User: The target is an Activator of Hsp90 ATPase 1 family protein from Actinomycetes.
Target sequence: MGHTDVGRAVIDAPPDEVFAALVDEQARTVWLPPAGMTGRFAWFDARPGGGYRMTLTYDDASTPGKSGANTDVVEVRFASVDRPRRIVEEAGFVSDDPDLSGTMAMTWSLEPVGGGTLVTITATDVPDGISTEDHLAAFASTLNNLDQYVTSRR
Starting minibinder: DEEYKKKIVSLMVEDENGEKEVVKRVVIREEIEDMIKNKKLPGTDKTIRAMWLYDPEKGKLIELKL

This is the structural model for those sequences.
């Protein structure tokens, strides 16, 4: 049985602009990797029933990744894409580690607030191999990247 | 004036039930100092467990020691 991790940030841009960054491959390459990592998509299709496969590479080559060497590989299915309010992703690590097995749900919720957007990431069924502290630190980094990506382009 | 410049912080906070979440706040330096001292998210009963300051020159969050 997994656990739930939540992150929230208000971004000073309308929901439709924030949502556009969630469904754009090049935007996701820039903002989605946490600090200290770079990402590359093997494929990306942000339609319902589509998905992506992303390799996240640690900048420090000596850092052990979850998928071998210095990488984390994630496969995601877009269970729903409800522009501009909500995306539900079903995510799993490509790993032989049983503590990383299973599928977690990542829900991105966008609510208009005072001319900006409250973005909430809710991860449910998070595998035991991902500690809440590490996951929330990654949420903080990723939400900051999204904020800077969207607001710097306005 | 530097002491009144707005800064962006991300906070890992824990409620009375042990549930953790991360939130973002826009604050001034005095508020950061108060949060480090008190380890409490202002206006709530939530305990601050980690804090990051956004460094605009580096374009990334820097962890602050609590």
């Amino acid at each position: 049985m997994g656990h739930t991790d939540v992150g929230r940030a208000v971004i000073d841009a309308p929901p439709d602009e924030v949502f556009a960054a969630l469904v754009d491959e090049q935007a996701r390459t820039v903002w989605l990797p946490p600090a200290g990592m770079t990402g590359r998509f093997a494929w990306f299709d942000a339609r319902p029933g589509g998905g992506y496969r992303m390799t996240l590479t640690y900048d420090d080559a000596s850092t052990p990744g979850k998928s071998g060497a210095n990488t984390d590989v994630v496969e995601v299915r877009f269970a729903s894409v409800d522009r501009p309010r909500r995306i539900v992703e079903e995510a799993g690590f490509v790993s032989d580690d049983p503590d990383l097995s299973g599928t977690m749900a990542m829900t991105w919720s966008l609510e208009p607030v005072g001319g900006g957007t409250l973005v909430t990431i809710t991860a449910t069924d998070v595998p035991d191999g991902i500690s809440t502290e590490d996951h929330l630190a990654a949420f903080a980094s990723t939400l900051n990247n999204l904020d800077q990506y969207v607001t710097s382009r306005r | 004036d530097e002491e009144y410049k707005k800064k962006i912080v991300s906070l890992m906070v824990e409620d009375e039930n042990g549930e953790k979440e991360v939130v973002k706040r826009v604050v001034i330096r005095e508020e950061i100092e108060d949060m480090i001292k008190n380890k409490k998210l202002p206006g709530t009963d939530k305990t601050i467990r980690a804090m990051w300051l956004y460094d605009p020159e580096k374009g990334k969050l820097i962890e602050l020691k609590l």

Advisor: Every structure here, and every gain, loss or tie, is computed rather than measured.

User: How does the binder mutant p.Glu21Gln + p.Lys24Thr change affinity for the target?

Advisor: It probably lowers it, so the starting design remains the current lead. In the binder's second strand, Glu21 forms a salt bridge with target Arg8. Lys24 forms another with target Asp147 and hydrogen-bonds to the backbone of Arg8 and Val10. The mutant cannot be placed reliably. Threonine may be too short to reach Asp147, but either change could be responsible.

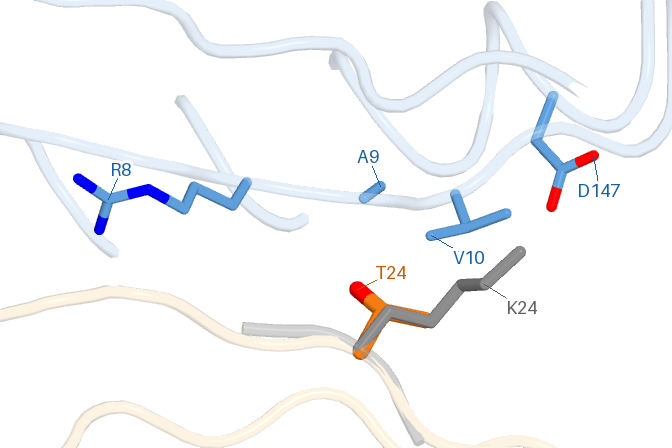
p.Lys24Thr overlaid on the earlier pose, with the old side chain gray, the new one orange, and target Arg8, Ala9, Val10 and Asp147 blue. Each close-up shows one of several predicted models, with close polar atoms joined by dashes; the text goes by what most predictions agree on, which may be fewer bonds.

User: Help me understand the effect of p.Ile8Phe + p.Lys20Arg on target recognition.

Advisor: Predicted recognition is essentially the same, and neither change is kept. Arg20, long and positive like lysine, preserves the packing on target Thr132 and the salt bridge to Glu133. Binder Ile8 only grazes target Gln148, and phenylalanine finds no lasting contact.

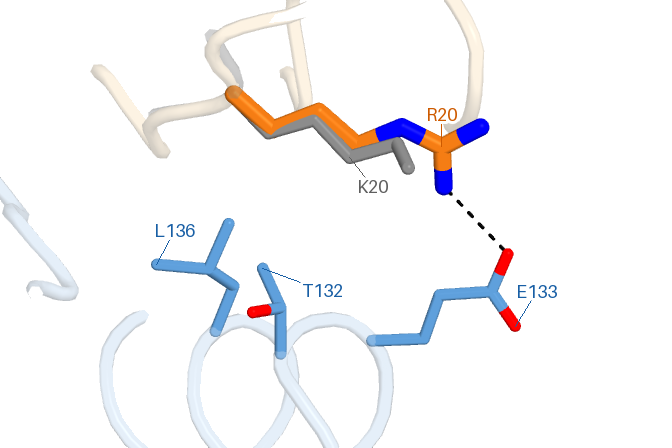
p.Lys20Arg beside target Thr132, Glu133 and Leu136.

User: What verdict would you give p.Glu16Pro + p.Ala50Lys for binding?

Advisor: Very favourable; predicted binding rises sharply, and this becomes the current lead. The contacts explain little: loop position 16 has no steady target partner before or after, while Lys50, in the third strand, adds just a light touch on target Glu133. Proline may stiffen the loop, or lysine may complement the nearby negative charge.

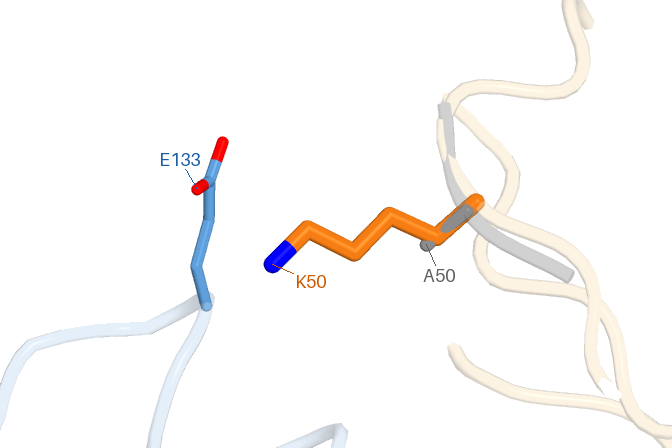
p.Ala50Lys beside target Glu133.

User: Would p.Met12Leu + p.Lys50Ala likely compromise the binder's hold?

Advisor: Yes, the predicted hold is far weaker, and the mutant is dropped. Met12, in the first strand, rests against target Glu133 and Leu136, and Lys50 brushes Glu133. With both replaced, no trustworthy bound arrangement emerges. Branched leucine may fit less well than flexible methionine, though the lost charge could also matter.

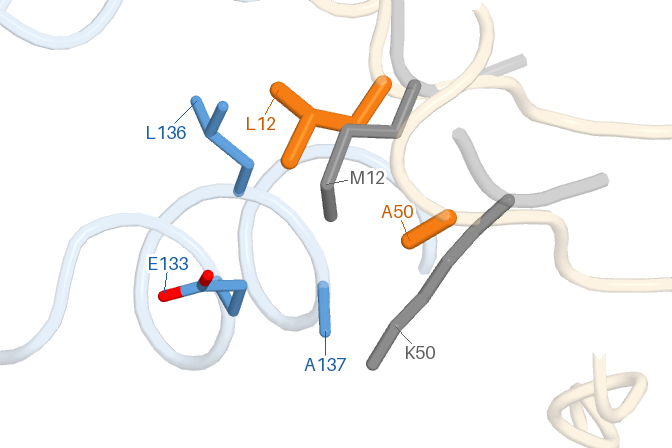
p.Met12Leu + p.Lys50Ala with target Glu133, Leu136 and Ala137.

User: How does p.Val22Tyr change affinity?

Advisor: It is predicted to lower it greatly, so valine stays. Binder Val22 pairs its backbone with Val6 and Arg8 of a target strand, and tucks against Gly7 and the target helix at Leu136, Phe139 and Ala140. The mutant's placement is uncertain, but a tyrosine ring plausibly overfills this space and disrupts the pairing.

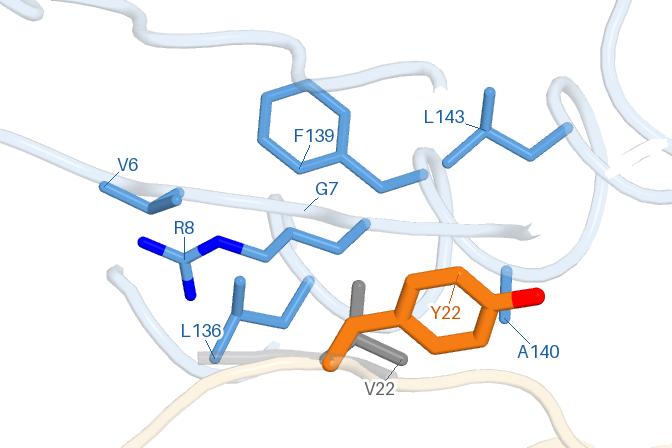
p.Val22Tyr among target Val6, Gly7, Arg8, Leu136, Phe139, Ala140 and Leu143.

User: What does p.Asn17Glu + p.Val23Leu do to recognition?

Advisor: Predicted recognition improves, and both changes join the current lead. The contacts do not show why. Loop position 17 makes no steady target contact either way, and Leu23 skims target Arg8 just as valine does. Binder Val22 even loses its packing on target Gly7.

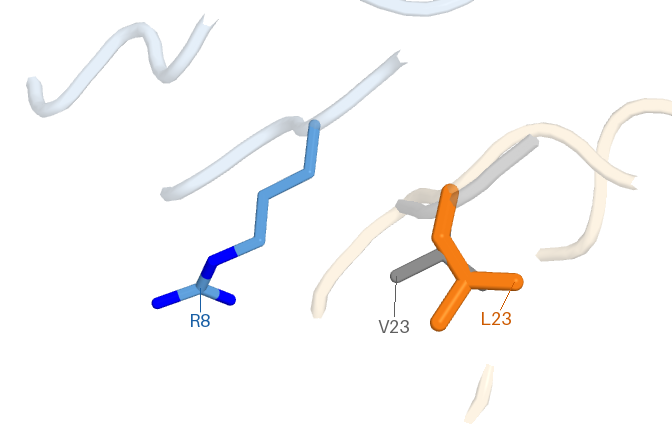
p.Val23Leu beside target Arg8.

User: What is your verdict on p.Leu61Val?

Advisor: Very unfavourable; computed binding falls steeply, so leucine stays. From the binder's fourth strand, Leu61 lies against target Ala140 and Asn144. Valine, one carbon shorter, retains only Asn144. Binder Val22 picks up Ala140 without rescuing the result, which suggests that position 61 needs enough reach to cover this small helix residue itself.

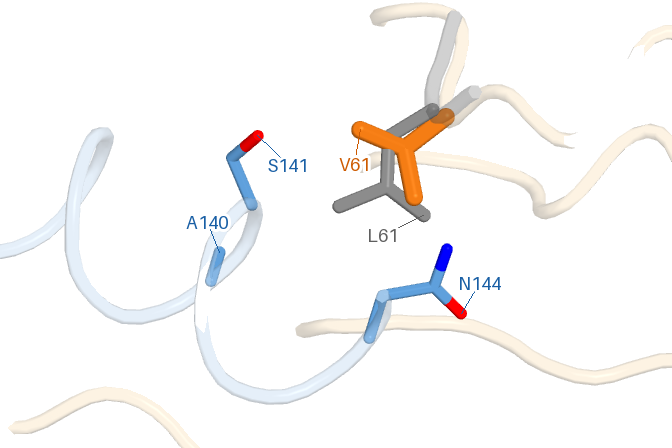
p.Leu61Val with target Ala140, Ser141 and Asn144.

User: Would p.Trp52Phe likely loosen the hold?

Advisor: Yes, the hold is expected to weaken, and tryptophan is retained. In the third strand, Trp52 spans target Ala137 and Ala140, whereas phenylalanine meets only Ala137. Alanines leave a low, nonpolar patch on a helix, which the larger double ring probably covers better.

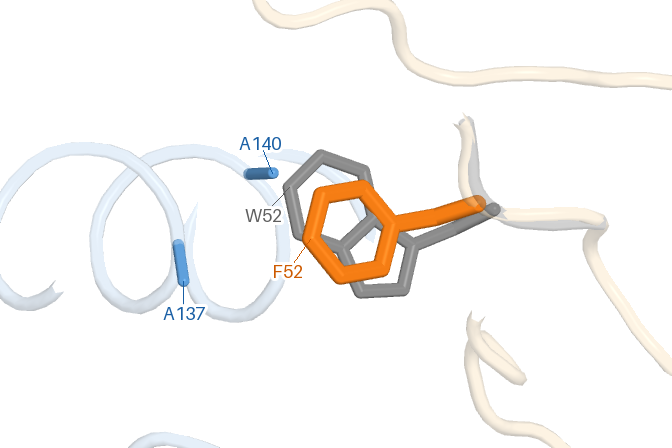
p.Trp52Phe with target Ala137 and Ala140.

User: How does p.Lys20Ser change affinity?

Advisor: It lowers predicted affinity, so the current lead stands. Lys20 lies along target Thr132 and pairs with the charge of Glu133. Serine gives up both for glancing contacts with target Val6, Thr132 and Leu136. It is probably too small to engage this end of the helix.

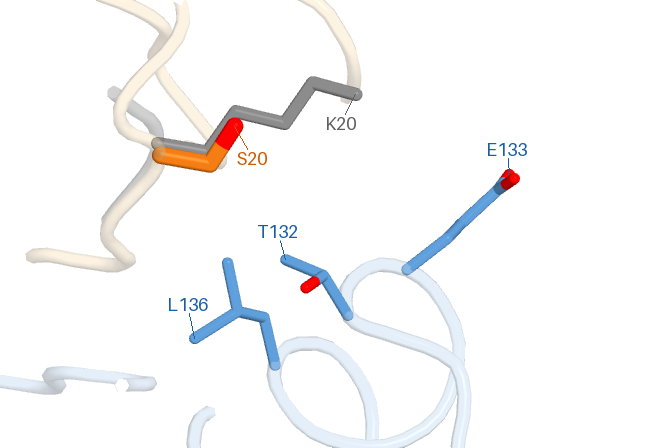
p.Lys20Ser beside target Thr132, Glu133 and Leu136.

User: I wonder how p.Met12Ile + p.Leu23Val affects recognition.

Advisor: Modelled recognition suffers badly, and neither change is kept. Ile12 still meets target Leu136 but loses methionine's packing on Glu133, again hinting that an unbranched chain fits best. Val23 keeps the faint contact with target Arg8, but it reverses part of an earlier successful pair and may share the blame.

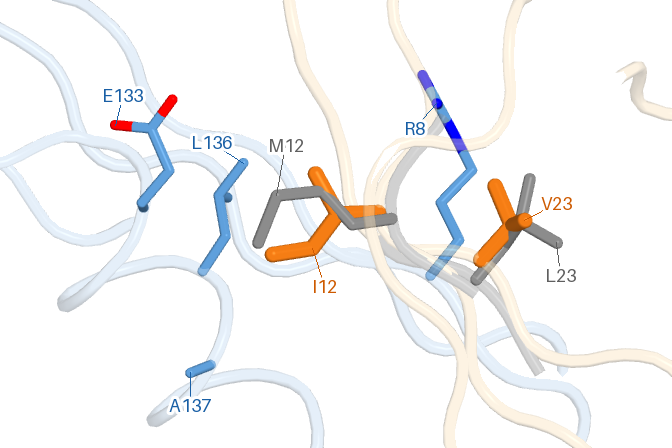
p.Met12Ile + p.Leu23Val with target Arg8, Glu133, Leu136 and Ala137.

User: How would you judge p.Lys20Asn + p.Tyr54Asn for binding?

Advisor: Strongly unfavourable; predicted binding drops a long way, and the mutant is set aside. Asn20 loses the salt bridge to target Glu133 and only brushes Thr132 and Leu136. Binder Tyr54 covers target Asn144 and Gln148, hydrogen-bonding to the latter, while Asn54 touches and bonds to Asn144 alone. Shortening both side chains probably loosens both ends of the helix contact.

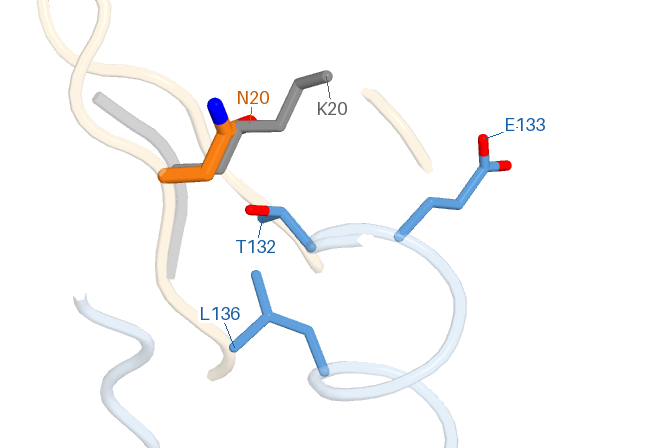
p.Lys20Asn beside target Thr132, Glu133 and Leu136.

User: Would p.Val22Ile + p.Leu23Glu likely compromise the hold?

Advisor: Yes, severely in the prediction, so the current lead is unchanged. Ile22 keeps the backbone bonds to target Val6 and Arg8 and the contact with Leu136, but trades Phe139 for Gly7 and Ala140. Glu23, like leucine, hardly meets Arg8. The extra methyl group may disturb a snug fit, or glutamate may suit the strand less well.

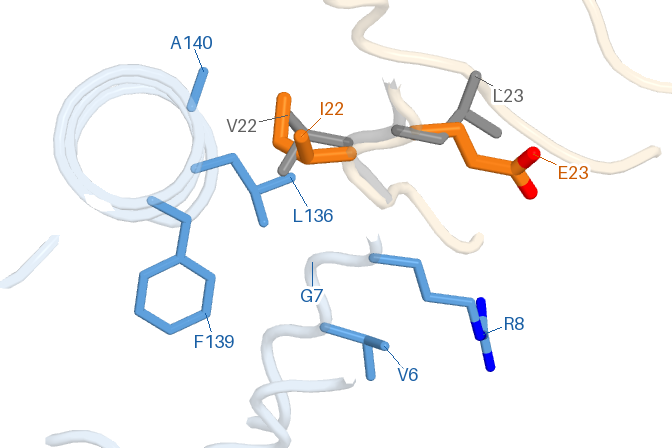
p.Val22Ile + p.Leu23Glu among target Val6, Gly7, Arg8, Leu136, Phe139 and Ala140.

User: How does p.Lys20Arg + p.Tyr54Met change affinity?

Advisor: It is predicted to lower it sharply, and the mutant is discarded. There is no dependable bound model to read new contacts from. Since Arg20 is tolerated in an earlier mutant, suspicion falls on losing Tyr54, whose ring and hydrogen bond to target Gln148 methionine cannot reproduce.

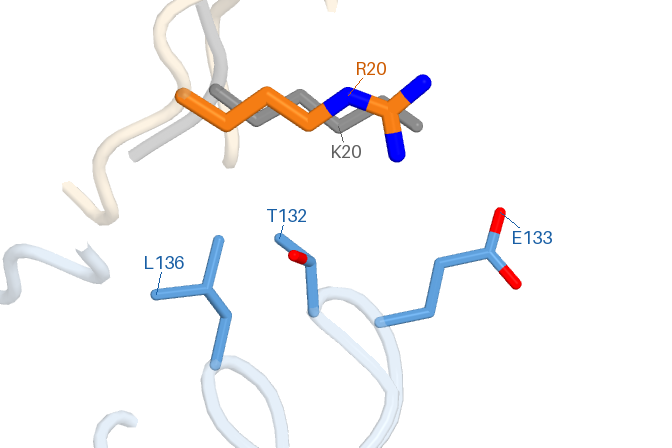
p.Lys20Arg with target Thr132, Glu133 and Leu136.

User: Help me understand what p.Val22Ala + p.Lys24Arg does to recognition.

Advisor: Predicted recognition suffers greatly, so neither change carries forward. Ala22 preserves the strand pairing and the contact with target Leu136, but no longer reaches Phe139. Arg24 keeps the salt bridge to target Asp147 and exchanges the hydrogen bond to Val10 for one to Asn144. Alanine may leave a gap, although arginine could contribute to the loss.

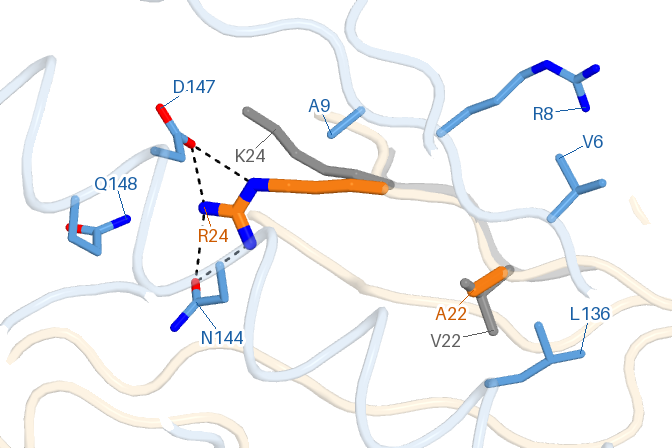
p.Val22Ala + p.Lys24Arg among target Val6, Arg8, Ala9, Leu136, Asn144, Asp147 and Gln148.

User: What verdict would you give p.Lys20Tyr + p.Lys24His?

Advisor: Neutral; computed binding is about flat, and both lysines stay. Two salt bridges disappear, yet Tyr20 still rests on target Thr132. His24 keeps the backbone pairing with target Arg8, hydrogen-bonds to Asp147 and lies against Ala9 and Asn144. Packing and hydrogen bonding can apparently stand in for charge here.

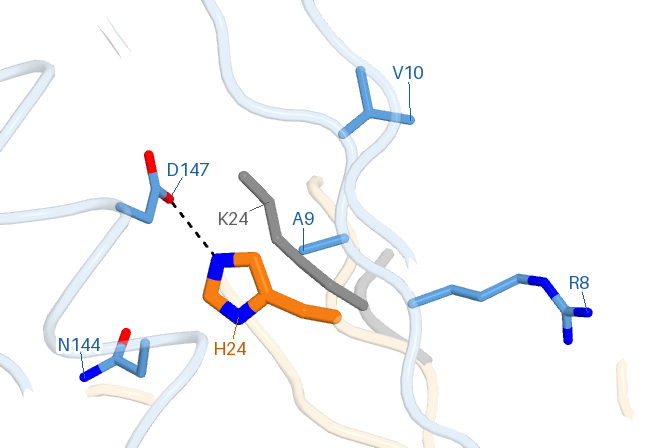
p.Lys24His with target Arg8, Ala9, Val10, Asn144 and Asp147.

User: Would p.Ser10Phe likely compromise the hold?

Advisor: Unlikely; the hold is predicted to tighten, and this becomes the current lead. Ser10, in the first strand, scarcely reaches target Ala140. Phenylalanine settles against Ala9 on the target strand and Ala140, Leu143 and Asn144 on the helix. The ring probably fills a largely nonpolar space that serine leaves open.

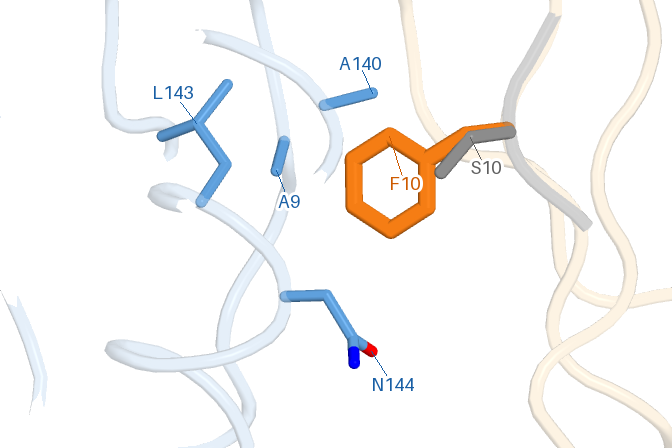
p.Ser10Phe among target Ala9, Ala140, Leu143 and Asn144.

User: How does p.Leu23Phe + p.Lys24Arg change affinity?

Advisor: It is expected to lower it, so the current lead stands. The local contacts do not explain this: Phe23 presses more fully on target Arg8, and Arg24 reproduces lysine's interactions. Amid some gains elsewhere, binder Val22 loses target Ala140 and binder Lys50 loses the salt bridge it now has with target Glu133, which may reflect a less favourable seating.

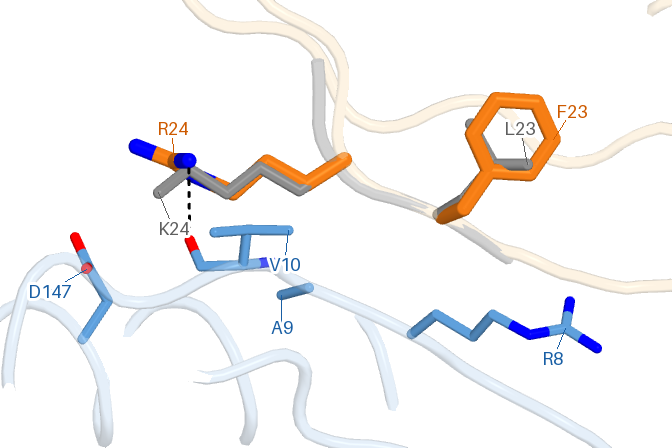
p.Leu23Phe + p.Lys24Arg with target Arg8, Ala9, Val10 and Asp147.

User: What is the effect of p.Phe10Met + p.Glu21Val on recognition?

Advisor: Recognition looks essentially the same in the prediction, and the mutant is not adopted. Met10 loses target Ala9 but still covers Ala140, Leu143 and Asn144, so another large hydrophobic residue seems to serve. Val21 stays against target Val6 without the salt bridge to Arg8, suggesting that this charge pair is dispensable.

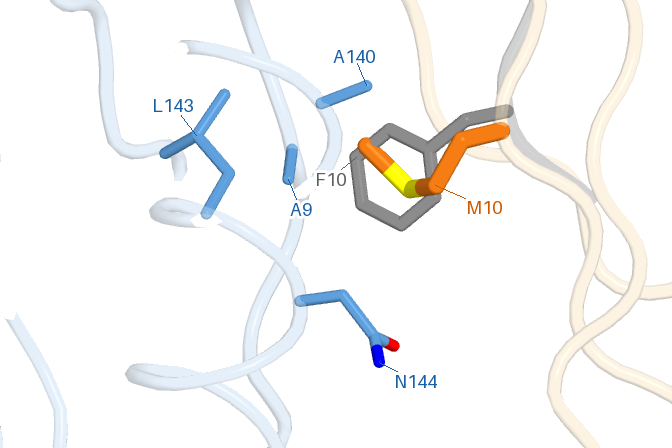
p.Phe10Met among target Ala9, Ala140, Leu143 and Asn144.

User: Which design comes out best overall?

Advisor: The one carrying p.Ser10Phe + p.Glu16Pro + p.Asn17Glu + p.Val23Leu + p.Ala50Lys. It is predicted to bind far better than the starting design, with a confidently modelled interface.
Its sequence: DEEYKKKIVFLMVEDPEGEKEVLKRVVIREEIEDMIKNKKLPGTDKTIRKMWLYDPEKGKLIELKL

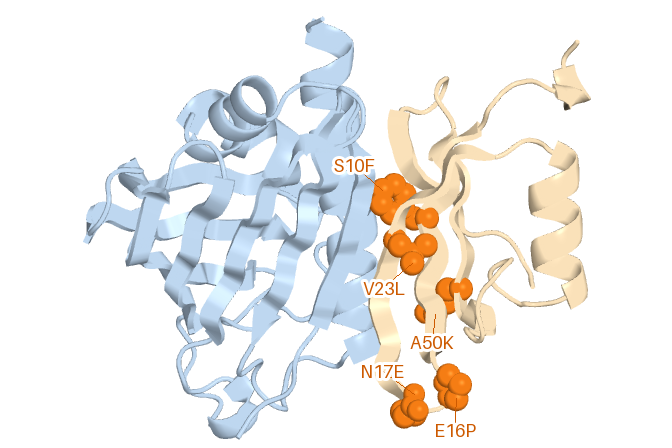
The whole final complex, with the target pale blue, the binder pale orange and side chains that differ from the start as orange spheres.

User: What does this target want from a binder?

Advisor: The predictions favour a sheet that pairs with target Val6 and Arg8 through the backbone of binder positions 22 and 24, while laying hydrophobic side chains over the helix around target Ala140. On the binder, that means valine at 22, phenylalanine or perhaps methionine at 10, methionine at 12, tryptophan at 52, tyrosine at 54 and leucine at 61.

Around that core, they favour a side chain at 20 large enough to reach target Thr132, and a hydrogen-bond donor at 24, such as lysine or histidine, for target Asp147. Binder Lys50 complements target Glu133, though its benefit is never isolated, nor is that of binder Pro16, Glu17 or Leu23.

They argue against shrinking binder positions 20, 52, 54 or 61, making 22 larger or smaller, branching 12, or placing threonine or arginine at 24. The evidence is clearest for Ser20, Tyr22, Phe52 and Val61, each tried alone; the other warnings rest on paired changes.